Engineer: The target is stage VI sporulation protein F from Paenibacillaceae: MRYVEYGISPELVQAVKERLKDPGLREQVKAMLQGVTKEHLQHPAAIRQLIASVSYVIDIAIDEQQTASITQFVLDQKIDPNNMFHLIKLWGMFR

The starting antibody Fv, numbered sequentially along each chain, is: VH: QVQLQESGPGLVKPSETLSLTCAVSGYSISDAFMLGWIRQPPGKGLEWIGSIVPFGFTFYNPSLKSRVTISVDTSKNQFSLKLSSVTAADTAVYYCAGMFEDLLAFDNWGQGTLVTVSS VL: QSVLTQPPSVSAAPGQKVTISCSGSSSNTDKYGVSWYQQLPGTAPKLLIYDNNKRPSGIPDRFSGSKSGTSATLGITGLQTGDEADYYCGTPGSSNSIVFGGGTKLEIK

Here is the predicted structure of the unmutated complex.
């Protein structure tokens, strides 16, 4: 299922991809994601907190409508961040 | 159209670090589903060493765990393998490979480079 | 010891059919799609089959794949001398790994 169907902005996705070309920002975001568990990604409040933290680190504003759309998308994917094949599948949705 | 090419020393002394680079052309490695290293001792089978997957995560073969580092240099469109503390058992043809489509399979391989561990 | 078990060799005459088995477990071949790779002598592996039975573009339909439970099978029909190679199955394994079978040498006699 594509992220656009959730109302997630392609412009936002592209802006995030562009910022993550910076190796320093990539390492900061990667370090932040290391602590994220499967249970966090099934809890709306935890997902919203993660979105806010990533938004702050990469200096991209994410409004409430986009936050809600991303939250529902993440919930529906049932992601286990310690499963590399879930990460591969997730990547395919944003290509 | 995607091409992968391994490079690095073909001879490494025991206890030193094996270091290889894979140059990728025709595709941006930052868009790959997986970038991996696989080795094959002479006359033997394929052994997965490890991979870089999306979002910058790396996963390694447990049998090689503490000796392997795989990294990426997006500015050069290259990724690399370091294998520390090598012995004769690490003598093999080393392949880089990529998953550039969502297949859960390595769809493109480099030609391989023989690395011999010998005094 | 390979996580995925393949016969060490198979042989057949030109024009015949051969099958190559790949036995896994509930944590790999039963759970994930199986891929098959051809390695011609002195060359790199080449993807033949992914997701059990799908062919990448450019792979002729005389190469086929199937899976039943924990066992996968590569089928090759209309054998040609150029099919003489080593064949490997591969799949995701436990502990976020990629695992390969031990390989099967196909001899065309």
């Amino acid at each position: 299922m594509r992220y656009v169907e959730y109302g997630i902005s392609p412009e936002l996705v592209q802006a995030v991809k562009e910022r993550l070309k910076d190796p320093g920002l990539r390492e900061q975001v990667k370090a932040m994601l290391q602590g994220v568990t499967k249970e966090h990604l099934q809890h709306p409040a935890a997902i919203r907190q993660l979105i806010a933290s990533v938004s702050y680190v990469i200096d991209i504003a994410i409004d409430e409508q986009q936050t809600a759309s991303i939250t529902q998308f993440v919930l529906d994917q049932k992601i286990d961040p310690n499963n590399m094949f879930h990460l591969i599948k997730l990547w395919g949705m944003f290509r | 159209q995607v091409q992968l090419q391994e490079s690095g020393p073909g001879l490494v002394k025991p206890s030193e670090t094996l270091s290889l680079t894979c140059a990728v052309s025709g595709y941006s490695i930052s868009d790959a589903f997986m970038l991996g290293w696989i080795r094959q001792p002479p006359g033997k089978g394929l052994e997965w060493i490890g991979s870089i997957v999306p979002f910058g995560f790396t996963f390694y073969n447990p049998s090689l765990k503490s000796r392997v580092t795989i990294s990426v240099d997006t500015s050069k469109n290259q990724f690399s393998l370091k294998l520390s503390s090598v012995t004769a058992a690490d003598t093999a043809v080393y392949y880089c490979a990529g998953m550039f489509e969502d297949l859960l399979a390595f769809d493109n391989w480099g030609q391989g480079t023989l690395v011999t561990v010998s005094s | 010891q390979s996580v995925l078990t393949q016969p060490p060799s198979v042989s057949a005459a030109p024009g015949q059919k051969v099958t190559i088995s790949c036995s896994g477990s509930s944590s790999n071949t039963d759970k994930y799609g199986v891929s098959w790779y051809q390695q011609l002598p002195g060359t790199a592996p080449k993807l033949l089959i992914y997701d059990n039975n799908k062919r990448p573009s450019g792979i002729p339909d005389r190469f086929s794949g199937s899976k039943s439970g924990t066992s996968a099978t590569l089928g090759i029909t209309g054998l040609q001398t150029g099919d003489e190679a080593d064949y490997y199955c591969g799949t995701p394994g436990s502990s976020n790994s990629i695992v390969f079978g031990g390989g099967t040498k196909l001899e065309i006699k």

Analyst: The structures are modeled, so every binding effect is a prediction rather than a measurement.

Engineer: Quick sanity check on isoleucine in place of H:Pro54 and arginine in place of H:Gly56, in CDR-H2: gain, loss, or wash?

Analyst: A predicted loss, so the starting design remains the parent. H: and L: mark the binder's heavy and light chains; unprefixed residues are the target's. Isoleucine keeps proline's Trp91 contact but loses Ile88. Arginine adds a salt bridge to Glu27 but approaches Arg26, where repulsion may offset it.

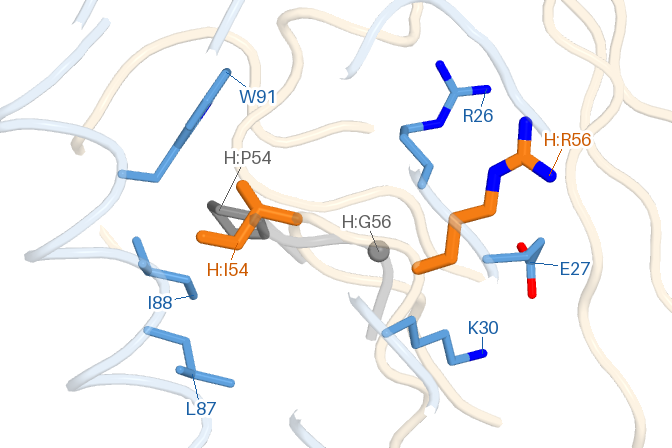
H:Ile54 and H:Arg56 near Arg26, Glu27 and Trp91, with old side chains gray, new ones orange and target residues blue. Only one of the repeated predictions is pictured each time, with dashes for its possible hydrogen bonds; only those that persist from model to model count as bonds in the text.

Engineer: Should I expect leucine in place of H:Phe33 and phenylalanine in place of H:Met34, in CDR-H1, to boost binding?

Analyst: No, expect little change. Leucine covers the same Ile88, Trp91, Gly92 and Arg95 patch. H:Phe34 keeps Met84 and adds Ile88, but H:Pro54 loses Ile88, suggesting an even trade.

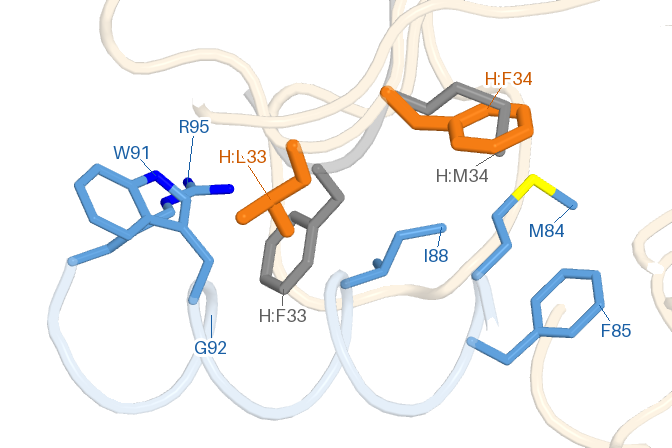
H:Leu33 and H:Phe34 with Met84, Ile88 and Trp91.

Engineer: Suppose tyrosine goes in place of H:Phe33 and asparagine in place of H:Gly56. What happens to binding?

Analyst: Little change is predicted. Asparagine hydrogen-bonds to Glu27 and Lys30, where glycine only grazes Lys30, but tyrosine gives up Gly92.

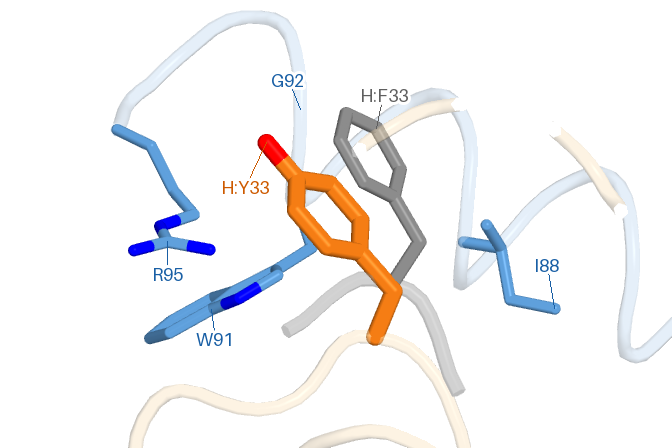
H:Tyr33 with Ile88, Trp91, Gly92 and Arg95.

Engineer: Glutamine in place of H:Tyr27 and tyrosine in place of H:Asp31, in CDR-H1: gain, loss, or wash?

Analyst: A predicted wash. Glutamine drops a hydrogen bond to Arg95, while H:Tyr31 rests against Arg95 and switches its backbone hydrogen bond there from Trp91, perhaps compensating.

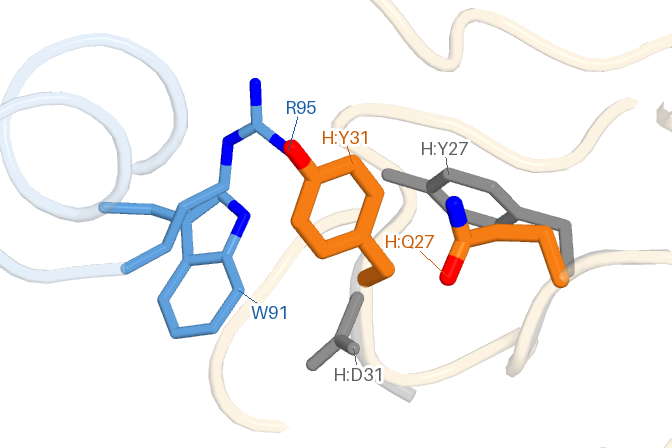
H:Gln27 and H:Tyr31 near Trp91 and Arg95, with the parent overlaid on the new pose.

Engineer: Should threonine in place of H:Phe55, in CDR-H2, and phenylalanine in place of L:Tyr32, in CDR-L1, boost binding?

Analyst: No, expect a decline. Threonine trades the ring's contacts with Leu87, Leu90 and Trp91 for a backbone hydrogen bond to Arg26, probably a poor exchange for hydrophobic burial. The pose shifts, and the light-chain ring moves from Phe85 to Asn83.

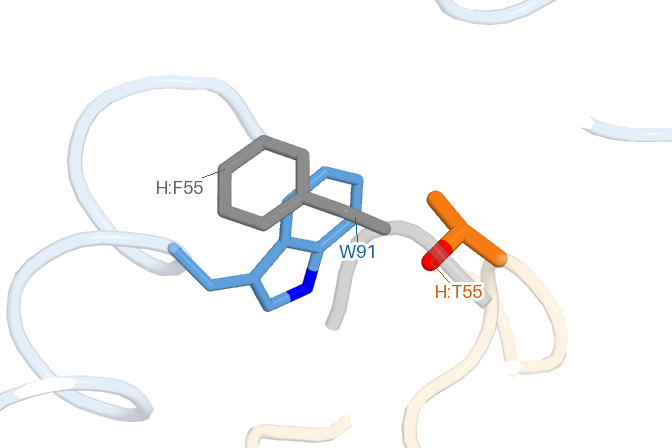
H:Thr55 and Trp91, with the parent overlaid on the new pose.

Engineer: What happens with valine in place of H:Pro54 and glycine in place of L:Tyr32?

Analyst: Predicted binding hardly moves. Valine keeps Trp91 and exchanges Ile88 for Leu87. Glycine abandons Phe85, suggesting that tyrosine's contact is dispensable in this mutant.

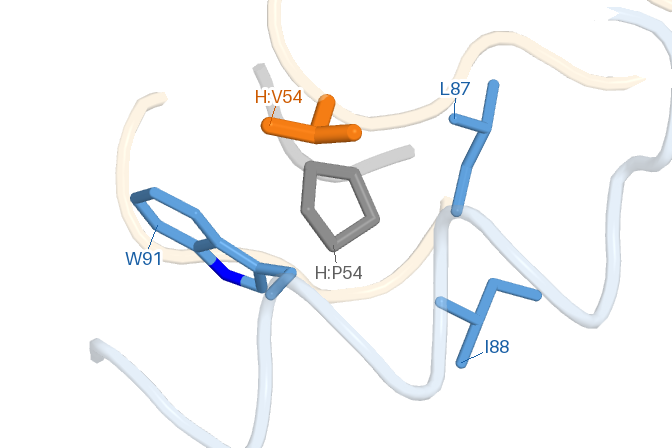
H:Val54 with Leu87, Ile88 and Trp91.

Engineer: Quick check on glutamine in place of H:Tyr27 and glycine in place of H:Ala32, in CDR-H1: gain, loss, or wash?

Analyst: A wash in the model. The Arg95 hydrogen bond fades to a glancing contact, and glycine, like alanine, only brushes Trp91. That bond seems to matter little.

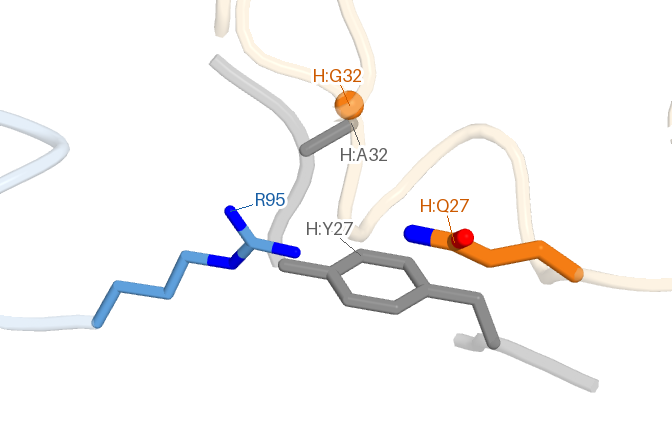
H:Gln27 and H:Gly32 with Arg95.

Engineer: Should I expect a boost from valine in place of H:Phe33 and leucine in place of CDR-H3's H:Phe106?

Analyst: Yes, a boost is predicted, and this mutant becomes the parent. Valine retains Ile88, Trp91 and Arg95, losing Gly92, while neither residue at H:106 makes steady contact. H:Phe55 leaves Leu87 and reaches Leu20 and Val29. Smaller side chains may let the loops settle differently, but neither replacement can be credited alone.

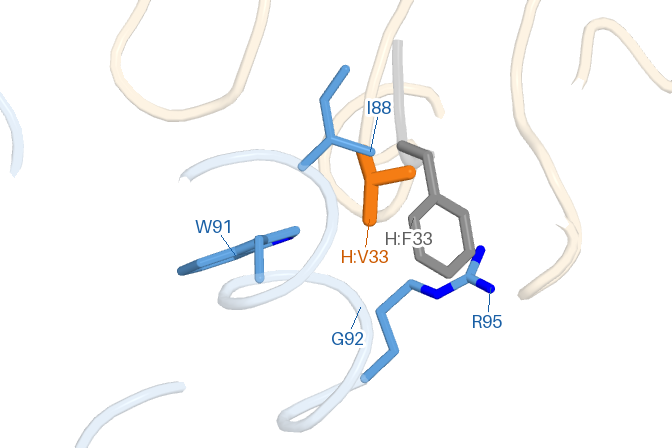
H:Val33 with Ile88, Trp91, Gly92 and Arg95.

Engineer: Suppose leucine goes in place of CDR-H2's H:Phe59 and serine in place of CDR-H3's H:Glu101. What happens?

Analyst: Predicted binding weakens sharply. Leucine keeps Met84 but loses Leu87, and serine loses a backbone hydrogen bond to Arg95. H:Trp48 and H:Val53 also leave Met84, suggesting a loosened hydrophobic cluster.

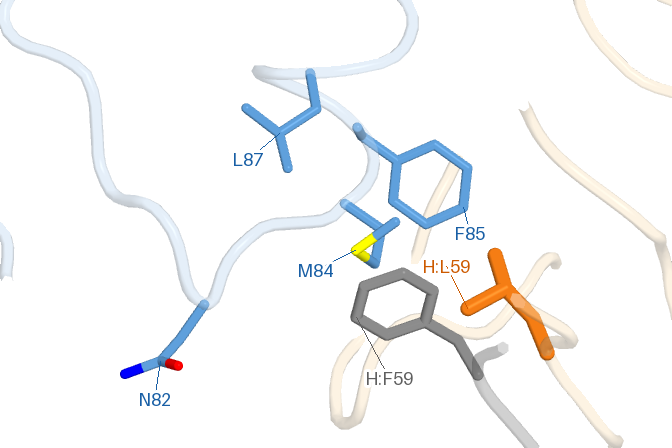
H:Leu59 with Met84, Phe85 and Leu87.

Engineer: Lysine in place of H:Phe55 and glutamine in place of H:Glu101: gain, loss, or wash?

Analyst: A large predicted loss. No reliable pose emerges, so the new contacts are unknown. The parent's ring lies among Leu20, Val29, Lys30, Leu33 and Trp91, where burying a positive charge is plausibly costly. Replacing the glutamate that contacts Arg95 may also contribute.

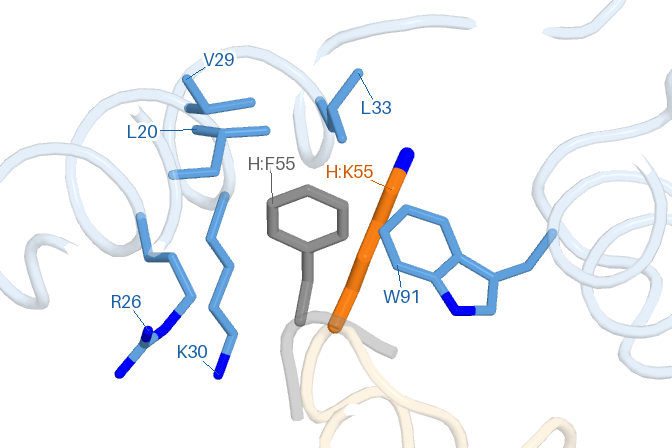
H:Lys55 overlaid on the parent's pose, with Leu20, Val29, Leu33 and Trp91.

Engineer: Should isoleucine in place of H:Val53 and asparagine in place of H:Gly56, in CDR-H2, boost binding?

Analyst: Yes, expect a boost, and both carry forward. Isoleucine keeps Met84 and Ile88 and extends to Leu87 and Trp91, while asparagine, like glycine, only skims Lys30. Fuller hydrophobic packing is a plausible reason, though the replacements aren't separated.

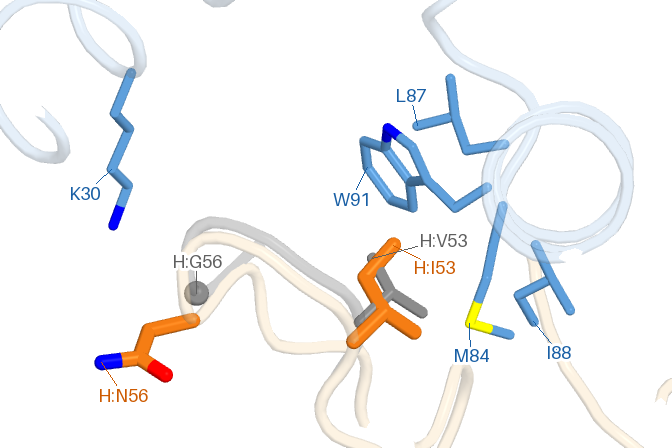
H:Ile53 and H:Asn56 with Lys30, Met84, Leu87, Ile88 and Trp91.

Engineer: What happens with methionine in place of H:Ile53 and glutamate in place of CDR-H3's H:Asp102?

Analyst: Modeled binding falls steeply. Methionine keeps Leu87 and Ile88 but loses Met84 and Trp91. Glutamate loses aspartate's Gly92 contact and Arg95 salt bridge. Both preserve their chemical class, so shape and length probably matter.

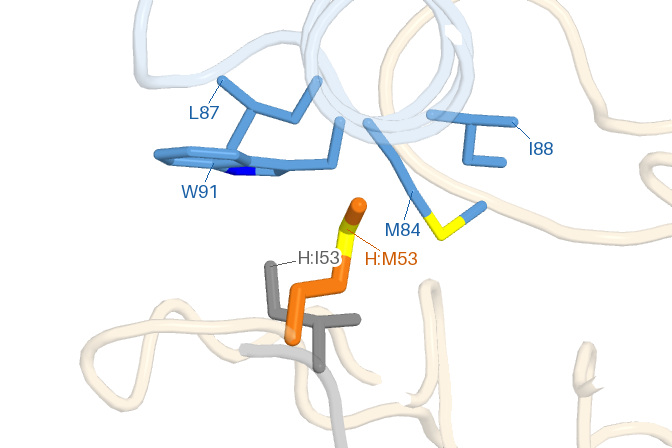
H:Met53 with Met84, Leu87, Ile88 and Trp91.

Engineer: Quick check on glutamate in place of H:Asp31 and leucine in place of H:Phe55: gain, loss, or wash?

Analyst: A computed wash. Leucine touches Arg26 and Trp91 but surrenders Val29, Lys30 and Leu33. The longer glutamate keeps a backbone hydrogen bond to Arg95 and forms a salt bridge with Lys17, which may compensate.

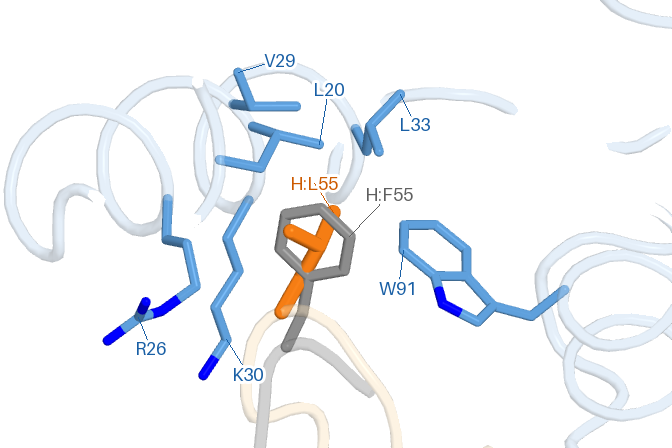
H:Leu55 with Arg26, Val29, Lys30, Leu33 and Trp91.

Engineer: Should I expect a boost from leucine in place of CDR-H1's H:Ser30 and isoleucine in place of CDR-L3's L:Pro92?

Analyst: Yes, a gain is predicted, making this the parent. Where serine has no steady contact, leucine lies against Lys21 and Arg26, presumably along their hydrocarbon stems. Isoleucine only grazes Met84 and proline's former partner Phe85, which H:Leu104 picks up. Either replacement could contribute.

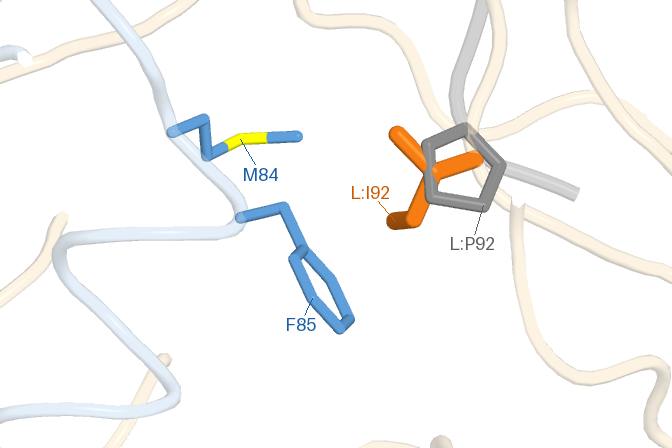
L:Ile92 with Met84 and Phe85.

Engineer: Suppose arginine goes in place of H:Phe59 and alanine in place of CDR-L3's L:Ser97. What happens?

Analyst: Expect much weaker binding. Arginine keeps Met84 and adds a hydrogen bond to the Pro81 backbone, while alanine loses only a faint Met84 contact. Those changes don't explain the drop, though arginine may fit this hydrophobic spot poorly.

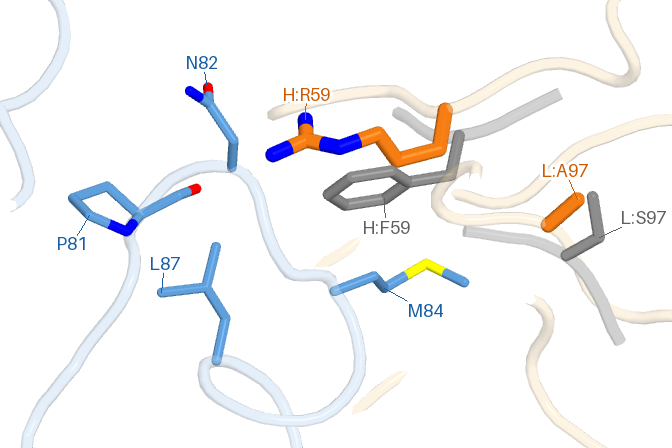
H:Arg59 and L:Ala97 with Pro81, Met84 and Leu87.

Engineer: Tyrosine in place of H:Val33 and leucine in place of H:Phe55: gain, loss, or wash?

Analyst: A predicted loss. Tyrosine loses valine's Trp91 contact. Leucine retains Leu20, Arg26 and Trp91 but misses Val29, Lys30 and Leu33, apparently too small to span the patch.

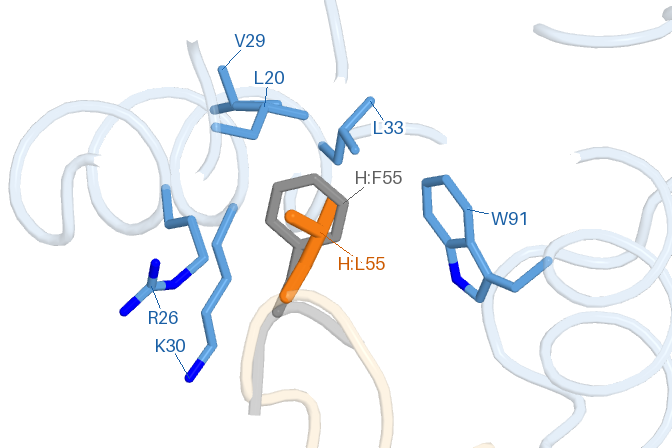
H:Leu55 with Leu20, Val29, Leu33 and Trp91.

Engineer: Should serine in place of H:Leu30, with leucine in place of H:Phe55, boost binding?

Analyst: No, expect a decline. Serine gives up Lys21 and Arg26, and H:Leu55 again misses Val29, Lys30 and Leu33. Both thin the packing on the same part of the target, a likely cause.

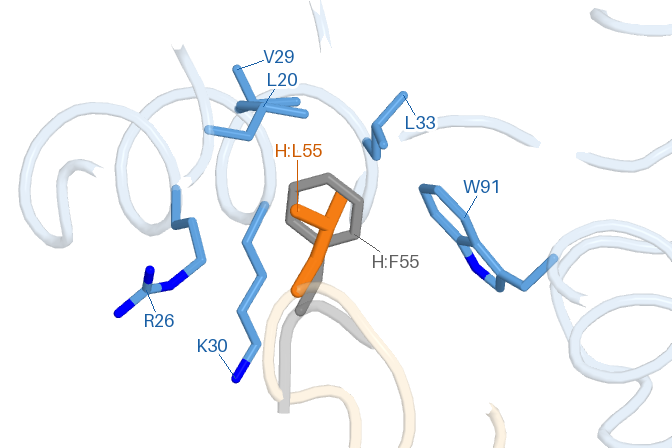
H:Leu55 with Arg26, Val29, Lys30 and Leu33.

Engineer: What happens with tyrosine in place of both H:Val33 and H:Phe59?

Analyst: Predicted binding drops greatly. Both tyrosines keep their predecessors' partners, so their own contacts don't explain it. Elsewhere, H:Phe55 loses Leu33, H:Asp102 loses Gly92 and H:Leu104 loses Ile88, hinting that added bulk disturbs the fit.

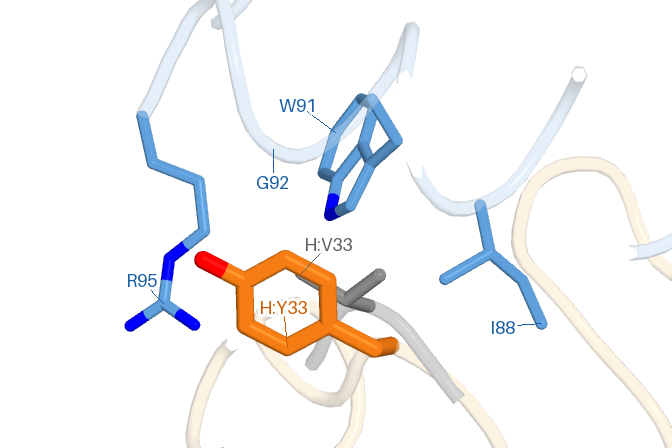
H:Tyr33 with Ile88, Trp91, Gly92 and Arg95.

Engineer: Which design comes out best?

Analyst: The one carrying H:Leu30, H:Val33, H:Ile53, H:Asn56, H:Leu106 and L:Ile92. It is predicted to bind far better than the start, with a confidently modeled interface: VH: QVQLQESGPGLVKPSETLSLTCAVSGYSILDAVMLGWIRQPPGKGLEWIGSIIPFNFTFYNPSLKSRVTISVDTSKNQFSLKLSSVTAADTAVYYCAGMFEDLLALDNWGQGTLVTVSS VL: QSVLTQPPSVSAAPGQKVTISCSGSSSNTDKYGVSWYQQLPGTAPKLLIYDNNKRPSGIPDRFSGSKSGTSATLGITGLQTGDEADYYCGTIGSSNSIVFGGGTKLEIK

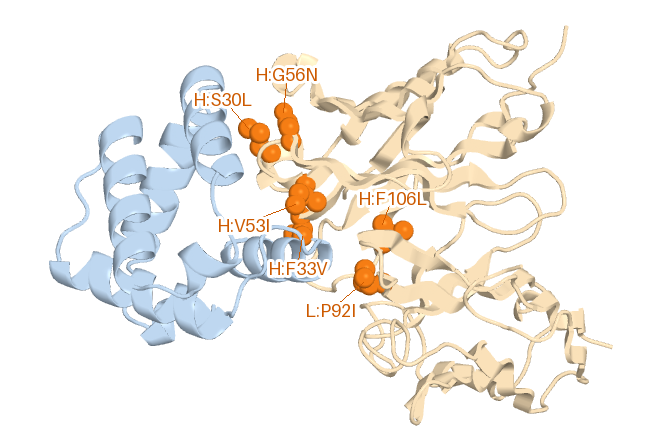
The final complex, with the target pale blue, the binder pale orange and side chains that differ from the start as orange spheres.

Engineer: What does this target want from a binder?

Analyst: The predictions favor closely fitted hydrophobic side chains against its helices. H:Phe55 spans Leu20, Arg26, Val29, Lys30, Leu33 and Trp91, flanked by H:Leu30 and H:Phe57, while H:Phe59 covers Met84. Branched aliphatic residues suit the rest: H:Val33 on Ile88 and Trp91, H:Ile53 on Leu87, and H:Leu104 on Phe85, Ile88 and Lys89. Hydrogen bonds link H:Tyr27 and H:Phe100 to Arg95, and L:Asn96 to the backbone of Asn82 and Met84.

Because the replacements come in pairs, individual blame is uncertain. Still, the predictions favor keeping phenylalanine at H:59, where leucine, arginine and even tyrosine accompany large losses. The same goes for H:55, where polar or charged residues fare badly and leucine at best breaks even. They also favor leaving H:Glu101 and H:Asp102 alone, and avoiding methionine at H:53 and aromatic bulk at H:33. Extra hydrogen bonds or salt bridges are no reliable substitute for that hydrophobic fit.